The target is the cell division protein BolA from Erwiniaceae.

Target sequence: MKDSEIKKLLITSLPLEKVYVSSDSSNYFKIIAVGKIFSKLNYVQKQQLIYKQLAKYISNNTIHAISIKTYTPEEWSSNKEIGNF

Starting binder sequence: GITFENPEEVLKRFAEAGGTLFELDNGEFYFQITVEVEEDGKIYNFTFLLFIKGEKATLHVFSDYDPEEAEKVKERAIEKFLKRLLNN

Folding the sequences together gives this model.
């Protein structure tokens, strides 16, 4: 599965302000999702929301290795990695 | 992933451990639970997904850390969690 396909899936499935997807030669995907919807969710709830969108691709082995970081727009604007992407 | 050929006890233990059940579009289910592991003063969070397909269940484990940093801690997390689930 390509980076752009994961990004499109998340953007079309959730009301997110920004999604960044990158991968390395090991087919390990790093996902950053920025959305106001995260403001009232705890860590586990944020992870559940994203994994729910990816679950069938994990189940059928289309996605093997991912890491997911979530931010509200406020957290994103004030994060130490702000502007580093 | 790790496949369990007789998943009945594993499924029961996942539910007892606080795993949340989700339904896929095709009517199949998966459990999700977060497992914390502390290593050298650092807390790692792992997401365990247990997919139920017919008479089998398959476990996938993910973290929010880079693979090289998390790899050994991930193996420990899997081992400790599975021992708890499987009576050791």

Nothing here is measured in a laboratory: all structures and outcomes are computed predictions.

## Step 1: Positions 47, 51, 60 and 64

Consider T47L, F51Q, H60F and D64S. On binder strand 4, T47 rests against target Y51, and F51 covers target A55, I58 and S59. H60, on strand 5, meets target I58, while the loop residue D64 hydrogen-bonds to target Y43.

Relative to the reference (the best design so far, here the starting binder), predicted affinity is sharply lowered. No reliable bound arrangement emerges. Replacing an aromatic ring with polar glutamine may uncover a hydrophobic patch, but any of the substitutions could contribute.

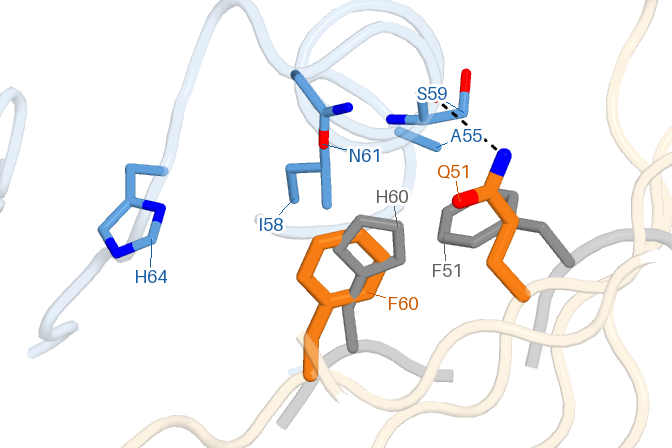
Binder F51Q and H60F are shown near target A55, I58 and S59, with old side chains gray, new ones orange and target residues blue. Each close-up shows one of several predicted models, with close polar atoms joined by dashes; only those that persist from model to model count as bonds in the text.

## Step 2: Positions 49, 51 and 64

This step combines L49I, F51A and D64G. Binder L49, on strand 4, lies against target Y51 and I58, beside the patch covered by F51; D64 bonds to target Y43.

The prediction classes the set as strongly affinity-reducing, and the binder's placement is uncertain. Alanine and glycine remove most or all of a side chain, so lost contact is a plausible cause.

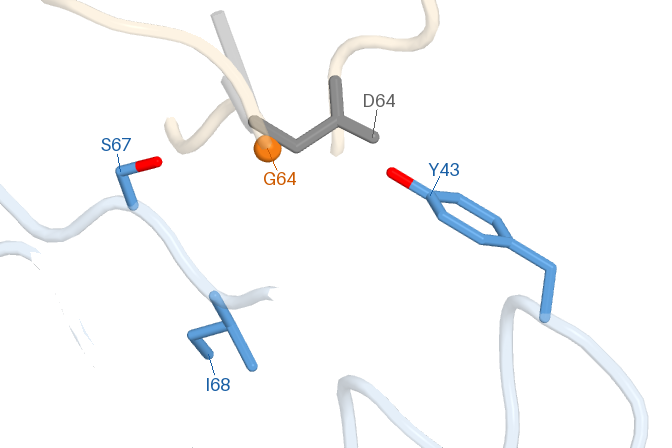
Binder D64G is shown with target Y43, S67 and I68.

## Step 3: Positions 32, 49, 60 and 62

The substitutions are Q32F, L49E, H60L and F62I. Binder Q32, on strand 3, touches target Q48. L49 and H60 both meet target I58, and F62, on strand 5, spans target Y51, I58, A65 and I66.

This form is predicted to grip the target far less tightly, with no dependable docking. Glutamate would put a charge in hydrophobic surroundings, and isoleucine lacks the reach of phenylalanine; either might be costly.

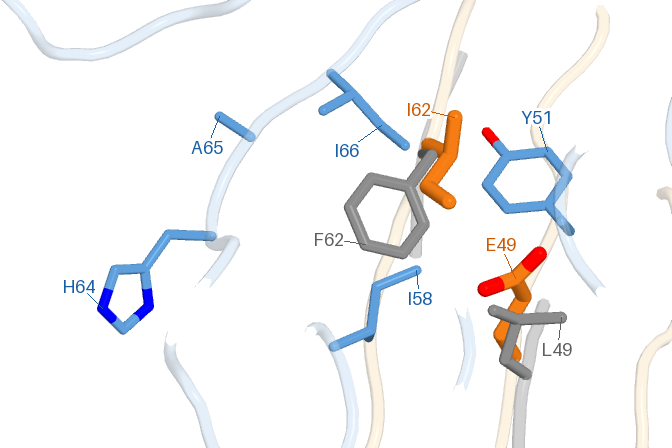
Binder L49E and F62I, laid onto the reference pose, are shown with target Y51, I58, A65 and I66.

## Step 4: Positions 24, 32, 49 and 67

Consider L24V, Q32F, L49F and P67A. Binder L24, on strand 2, touches target A55, and P67, in helix 2, touches target Y28. Q32 and L49 meet target Q48 and the Y51/I58 patch, respectively.

Predicted affinity falls far below the reference, and the model cannot settle on a complex. The added rings may crowd the target helix, though trimming L24 or P67 could also matter.

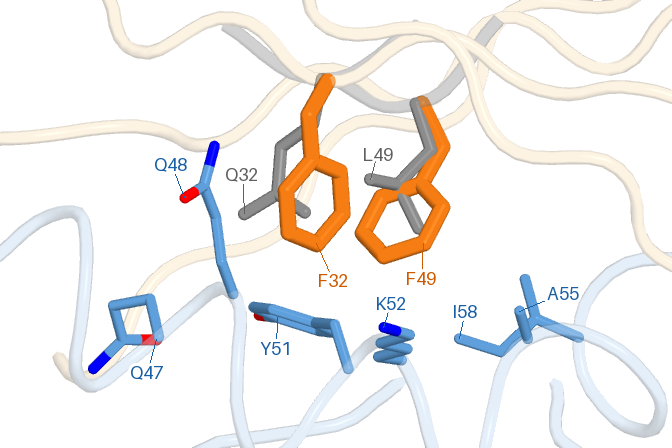
Binder Q32F and L49F are shown with target Q48, Y51 and I58.

## Step 5: Positions 49 and 64

L49V shortens the binder side chain against target Y51 and I58, while D64Q replaces the aspartate bonded to target Y43 with a longer, neutral amide.

The pair is computed to be strongly affinity-reducing, leaving no trustworthy pose. Every replacement of L49 so far accompanies a large loss, suggesting that leucine's shape matters, although D64 changes here too.

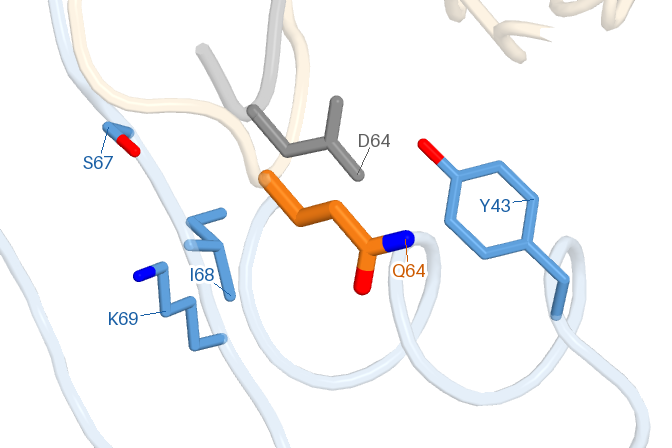
Binder D64Q is shown with target Y43, S67, I68 and K69.

## Step 6: Positions 22, 32, 34 and 66

The substitutions are F22E, Q32L, T34I and D66E. Binder F22, on strand 2, and Q32 both touch target Q48. T34, on strand 3, only grazes target Y43 and V44, and the loop residue D66 forms a salt bridge with target K30.

This form is predicted to grip about as tightly as the reference, which stays unchanged. E22 pairs with target K52, L32 touches target Q48 and Y51, I34 settles against target Y43, V44 and Q47, and E66 keeps the salt bridge. Binder L24 and D25 also engage target K56. The extra contacts bring no clear benefit, perhaps because exposed salt bridges barely repay the cost of displacing water.

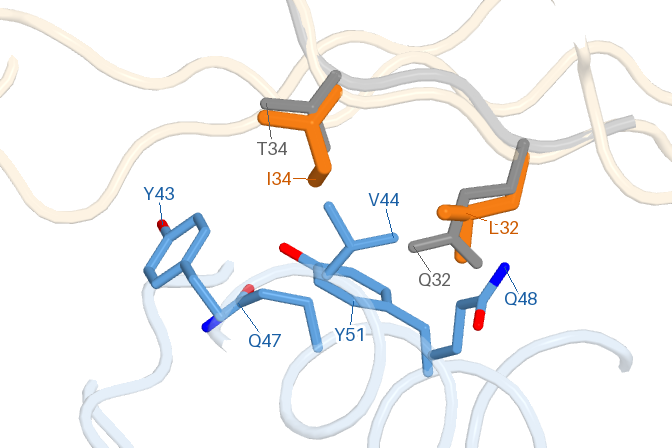
Binder Q32L and T34I are shown with target Y43, V44, Q47, Q48 and Y51.

## Step 7: Positions 45, 51, 65 and 67

Consider N45L, F51L, Y65T and P67T. Binder N45, on strand 4, touches target Y43, and F51 covers target A55, I58 and S59. Loop residue Y65 brushes target Y28 and S67, while P67 rests on that same Y28.

Predicted affinity is greatly lowered, and no convincing complex forms. Leucine keeps position 51 hydrophobic but may not substitute for a flat ring; the accompanying changes leave this unproven.

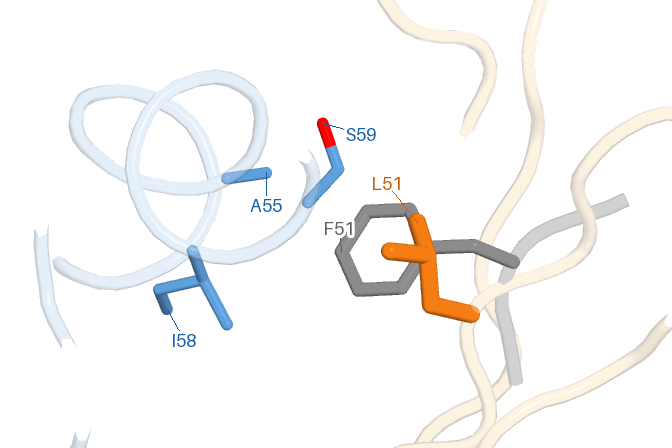
Binder F51L is shown with target A55, I58 and S59.

## Step 8: Positions 24 and 51

L24V and F51K alter binder residues that both touch target A55, with F51 also reaching target I58 and S59.

The predicted classification is strongly affinity-reducing, with the binding mode unresolved. Valine has less reach and lysine brings charge to a largely nonpolar patch, so both may weaken the same area.

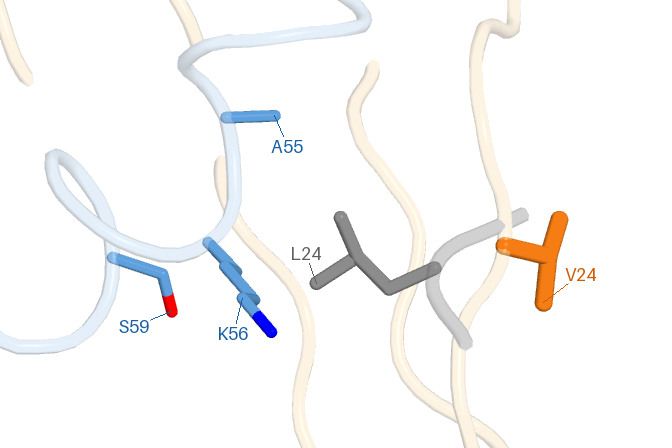
Binder L24V, laid onto the reference pose, is shown with target A55, K56 and S59.

## Step 9: Positions 20, 34, 66 and 81

This step makes T20S, T34I, D66S and F81L. Binder T20, on strand 2, hydrogen-bonds to target Q48, T34 skims target Y43 and V44, and D66 pairs with target K30. F81, in helix 2, has no lasting target contact.

This form is predicted to grip more tightly and becomes the reference, carrying all four substitutions forward. S20 keeps the hydrogen bond, I34 fits against target Y43, V44 and Q47, and S66 trades the salt bridge for contact with target Y28. L81 still makes no steady contact, and binder D64 loses its bond to target Y43. Better hydrophobic coverage by I34 is a plausible contributor, but T34I also appears in step 6 without a net gain.

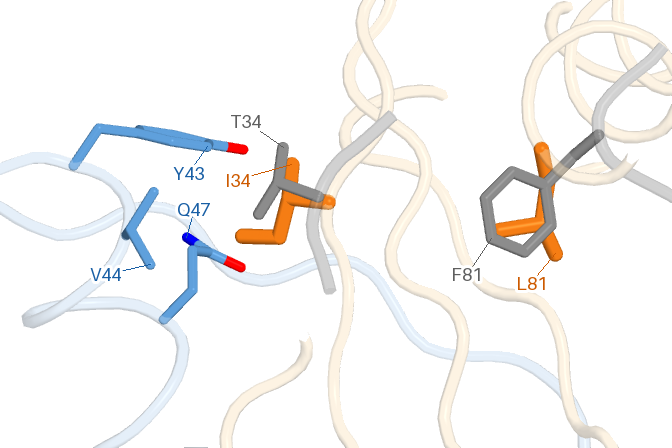
Binder T34I and F81L are shown with target Y43, V44 and Q47.

## Step 10: Positions 10, 22 and 32

Consider V10L, F22H and Q32M. Binder V10, in helix 1, has no persistent target contact, while F22 and Q32 flank target Q48.

Predicted affinity is raised, and this design becomes the reference. H22 keeps a ring against target Q48 and adds a hydrogen bond to it. M32 also touches that glutamine, and L10 remains out of steady contact. Histidine may suit the polar amide, and flexible methionine may mould to the surface, but their effects cannot be separated.

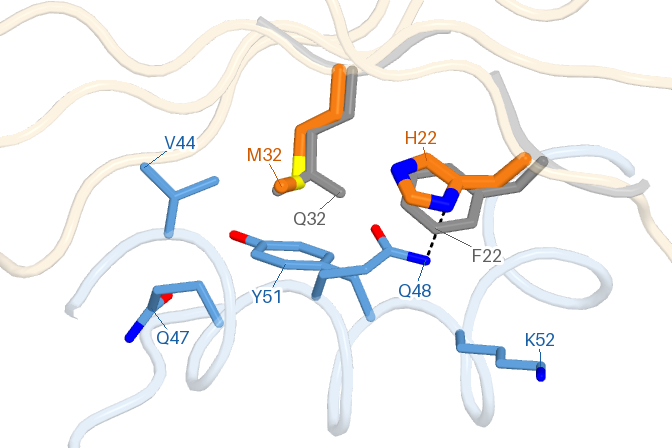
Binder Q32M and F22H are shown with target Q47, Q48, Y51 and K52.

## Step 11: Positions 45 and 67

N45A and P67T change the binder residues resting on target Y43 and Y28, respectively.

The prediction rates the pair strongly affinity-reducing. A45 still touches target Y43 and binder M32 gains target Y51, but T67 scarcely reaches target Y28. Proline rings stack well on tyrosine and stiffen the backbone, so losing P67 may be responsible, although the smaller side chain at 45 could share the blame.

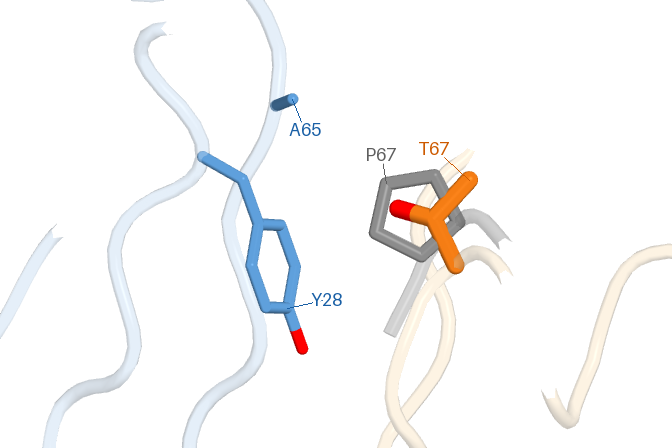
Binder P67T is shown with target Y28 and A65.

## Step 12: Positions 19 and 47

The substitutions are G19A, in a binder loop without steady target contact, and T47I, facing target Y51.

This form is predicted to hold the target more tightly and becomes the reference. I47 stays against target Y51, now joined by binder M32. Binder D64 regains its bond to target Y43, while H22 loses its bond to target Q48. Isoleucine keeps threonine's strand-friendly branching and offers the tyrosine a more hydrophobic surface, which may explain the gain. A19 makes no lasting contact but could stiffen its loop.

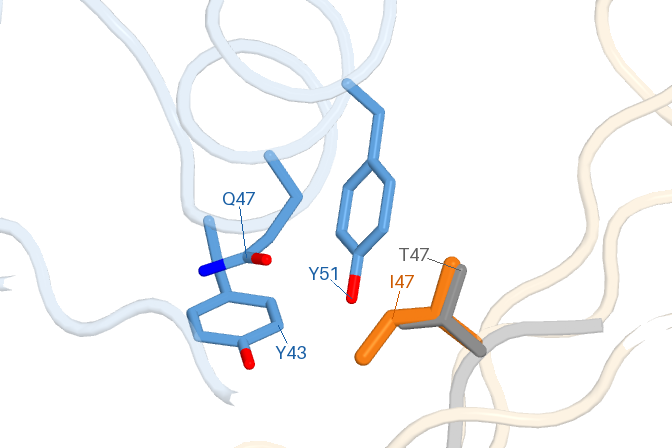
Binder T47I is shown with target Y43, Q47 and Y51.

## Step 13: Positions 24 and 34

Consider L24F and I34A. Binder L24 touches target A55, and I34 covers target Y43, V44 and Q47.

Predicted affinity is lowered. F24 extends to target K56, but A34 retains only target Y43. Binder H22 and Y30 take over hydrogen bonding to target Q48 from S20, I47 reaches target Q47, and D64 loses its bond to target Y43. The gap left by alanine probably outweighs the additions, though F24 may itself fit poorly.

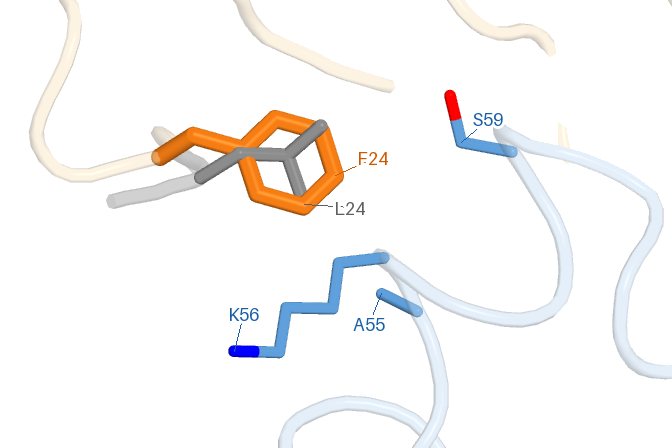
Binder L24F is shown with target A55, K56 and S59.

## Step 14: Positions 30, 32, 62 and 63

This step combines Y30V, M32H, F62S and S63Q. On binder strand 3, Y30 touches target A55, and M32 meets target Q48 and Y51. On strand 5, F62 spans target Y51, I58, A65 and I66, while S63 lightly brushes target I66, S67 and I68.

The set is computed to be strongly affinity-reducing, with no credible docking. Small, polar serine would leave the hydrophobic site of F62 largely empty, a likely cause among several.

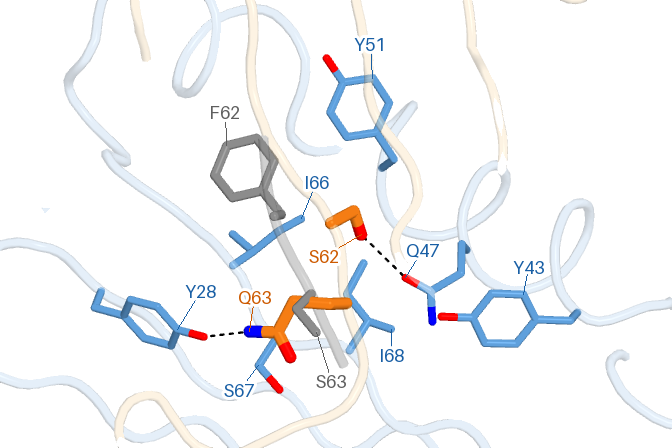
Binder F62S and S63Q are shown with target Y51, I66, S67 and I68.

## Step 15: Positions 32, 34, 49 and 66

The substitutions are M32I, I34M, L49I and S66F. Binder M32 touches target Q48 and Y51, I34 covers target Y43, V44 and Q47, L49 meets target Y51 and I58, and S66 touches target Y28.

This form is predicted to grip far less tightly. I32 and M34 keep the same partners, but I49 loses target I58, F66 shifts to target K30 and S67, and binder H22 no longer rests on target Q48. The lost I58 contact fits the idea that position 49 needs leucine's particular shape.

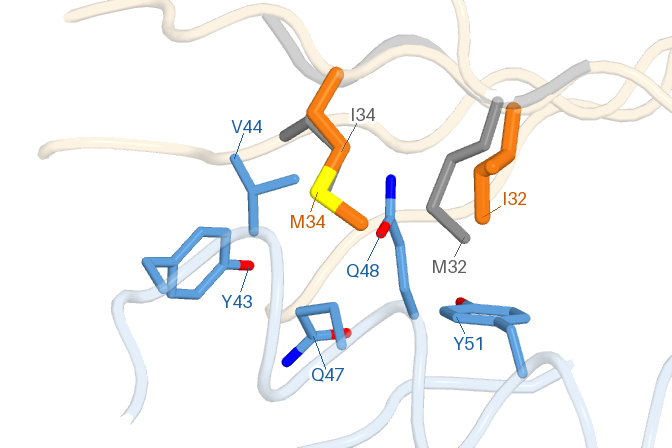
Binder I34M and M32I are shown with target Y43, V44, Q47, Q48 and Y51.

## Step 16: Positions 24, 34 and 62

Consider L24Q, I34L and F62Y. Binder L24 touches target A55, I34 covers target Y43, V44 and Q47, and F62 sits among target Y51, I58, A65 and I66.

Predicted affinity drops steeply, and the binder finds no reliable placement. Tyrosine's added hydroxyl may lack room in a snug nonpolar site, though Q24 and L34 could also disturb the fit.

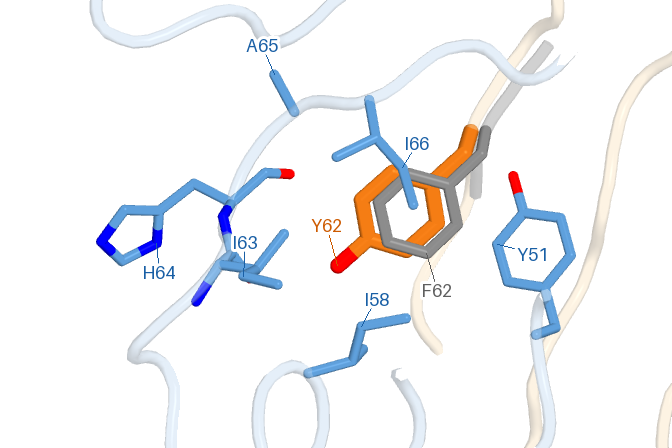
Binder F62Y, laid onto the reference pose, is shown with target Y51, I58, A65 and I66.

## Step 17: Positions 30, 45 and 51

The substitutions are Y30E, N45S and F51I. Binder Y30 and F51 share target A55, F51 also covers target I58 and S59, and N45 touches target Y43.

The predicted classification is strongly affinity-reducing. The binder adopts a different pose, in which E30 pairs with target K7, S45 hydrogen-bonds to target K69, and I51 has no stable contact. Removing both rings probably undermines the original site, and the new polar contacts do not compensate.

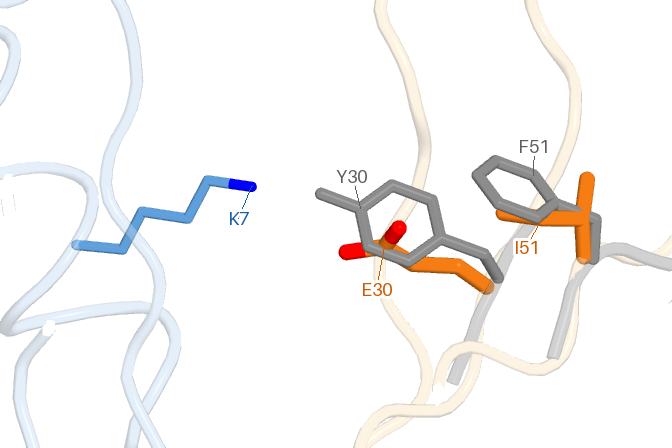
Binder Y30E and F51I are shown with target K7, with the old binder laid onto the new pose.

## What the target wants

The best design is the reference from step 12, predicted to bind far better than the start, with a confidently modelled interface. It carries V10L, G19A, T20S, F22H, Q32M, T34I, T47I, D66S and F81L.

Final binder sequence: GITFENPEELLKRFAEAGASLHELDNGEFYFMIIVEVEEDGKIYNFIFLLFIKGEKATLHVFSDYSPEEAEKVKERAIEKLLKRLLNN

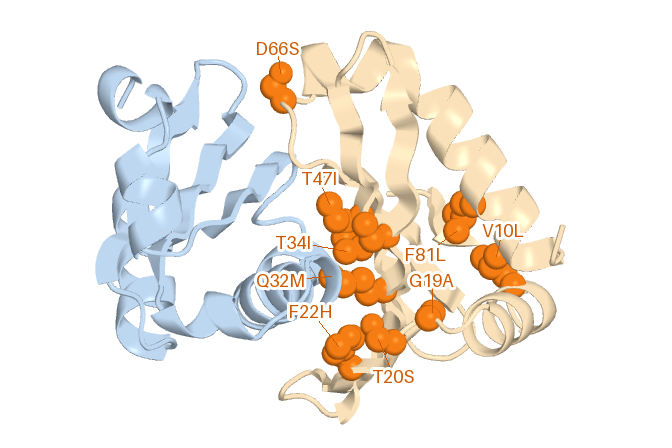
The final complex is shown with the target pale blue, the binder pale orange and side chains differing from the start as orange spheres.

The predictions favor a binder sheet that lays closely fitted hydrophobic side chains along the target's helical surface. Binder L49, F51 and F62 appear to anchor it around target Y51, A55 and I58, supported by L24, Y30 and H60. Every variant changing an anchor fares far worse, even with similar chemistry, although none changes one alone.

Further along, the predictions favor isoleucine at binder 34 and 47 and methionine at 32, covering target Y43, V44, Q47, Q48 and Y51. At the edges, they favor polar S20 and H22 beside target Q48, N45 and D64 beside target Y43, and small S66 with rigid P67 against target Y28.

They disfavor shrinking, reshaping or charging the anchors, placing rings at 32, and giving up P67. Extra salt bridges bring no clear predicted gain, so the design favored here keeps its hydrophobic center intact and improves the fit beside it.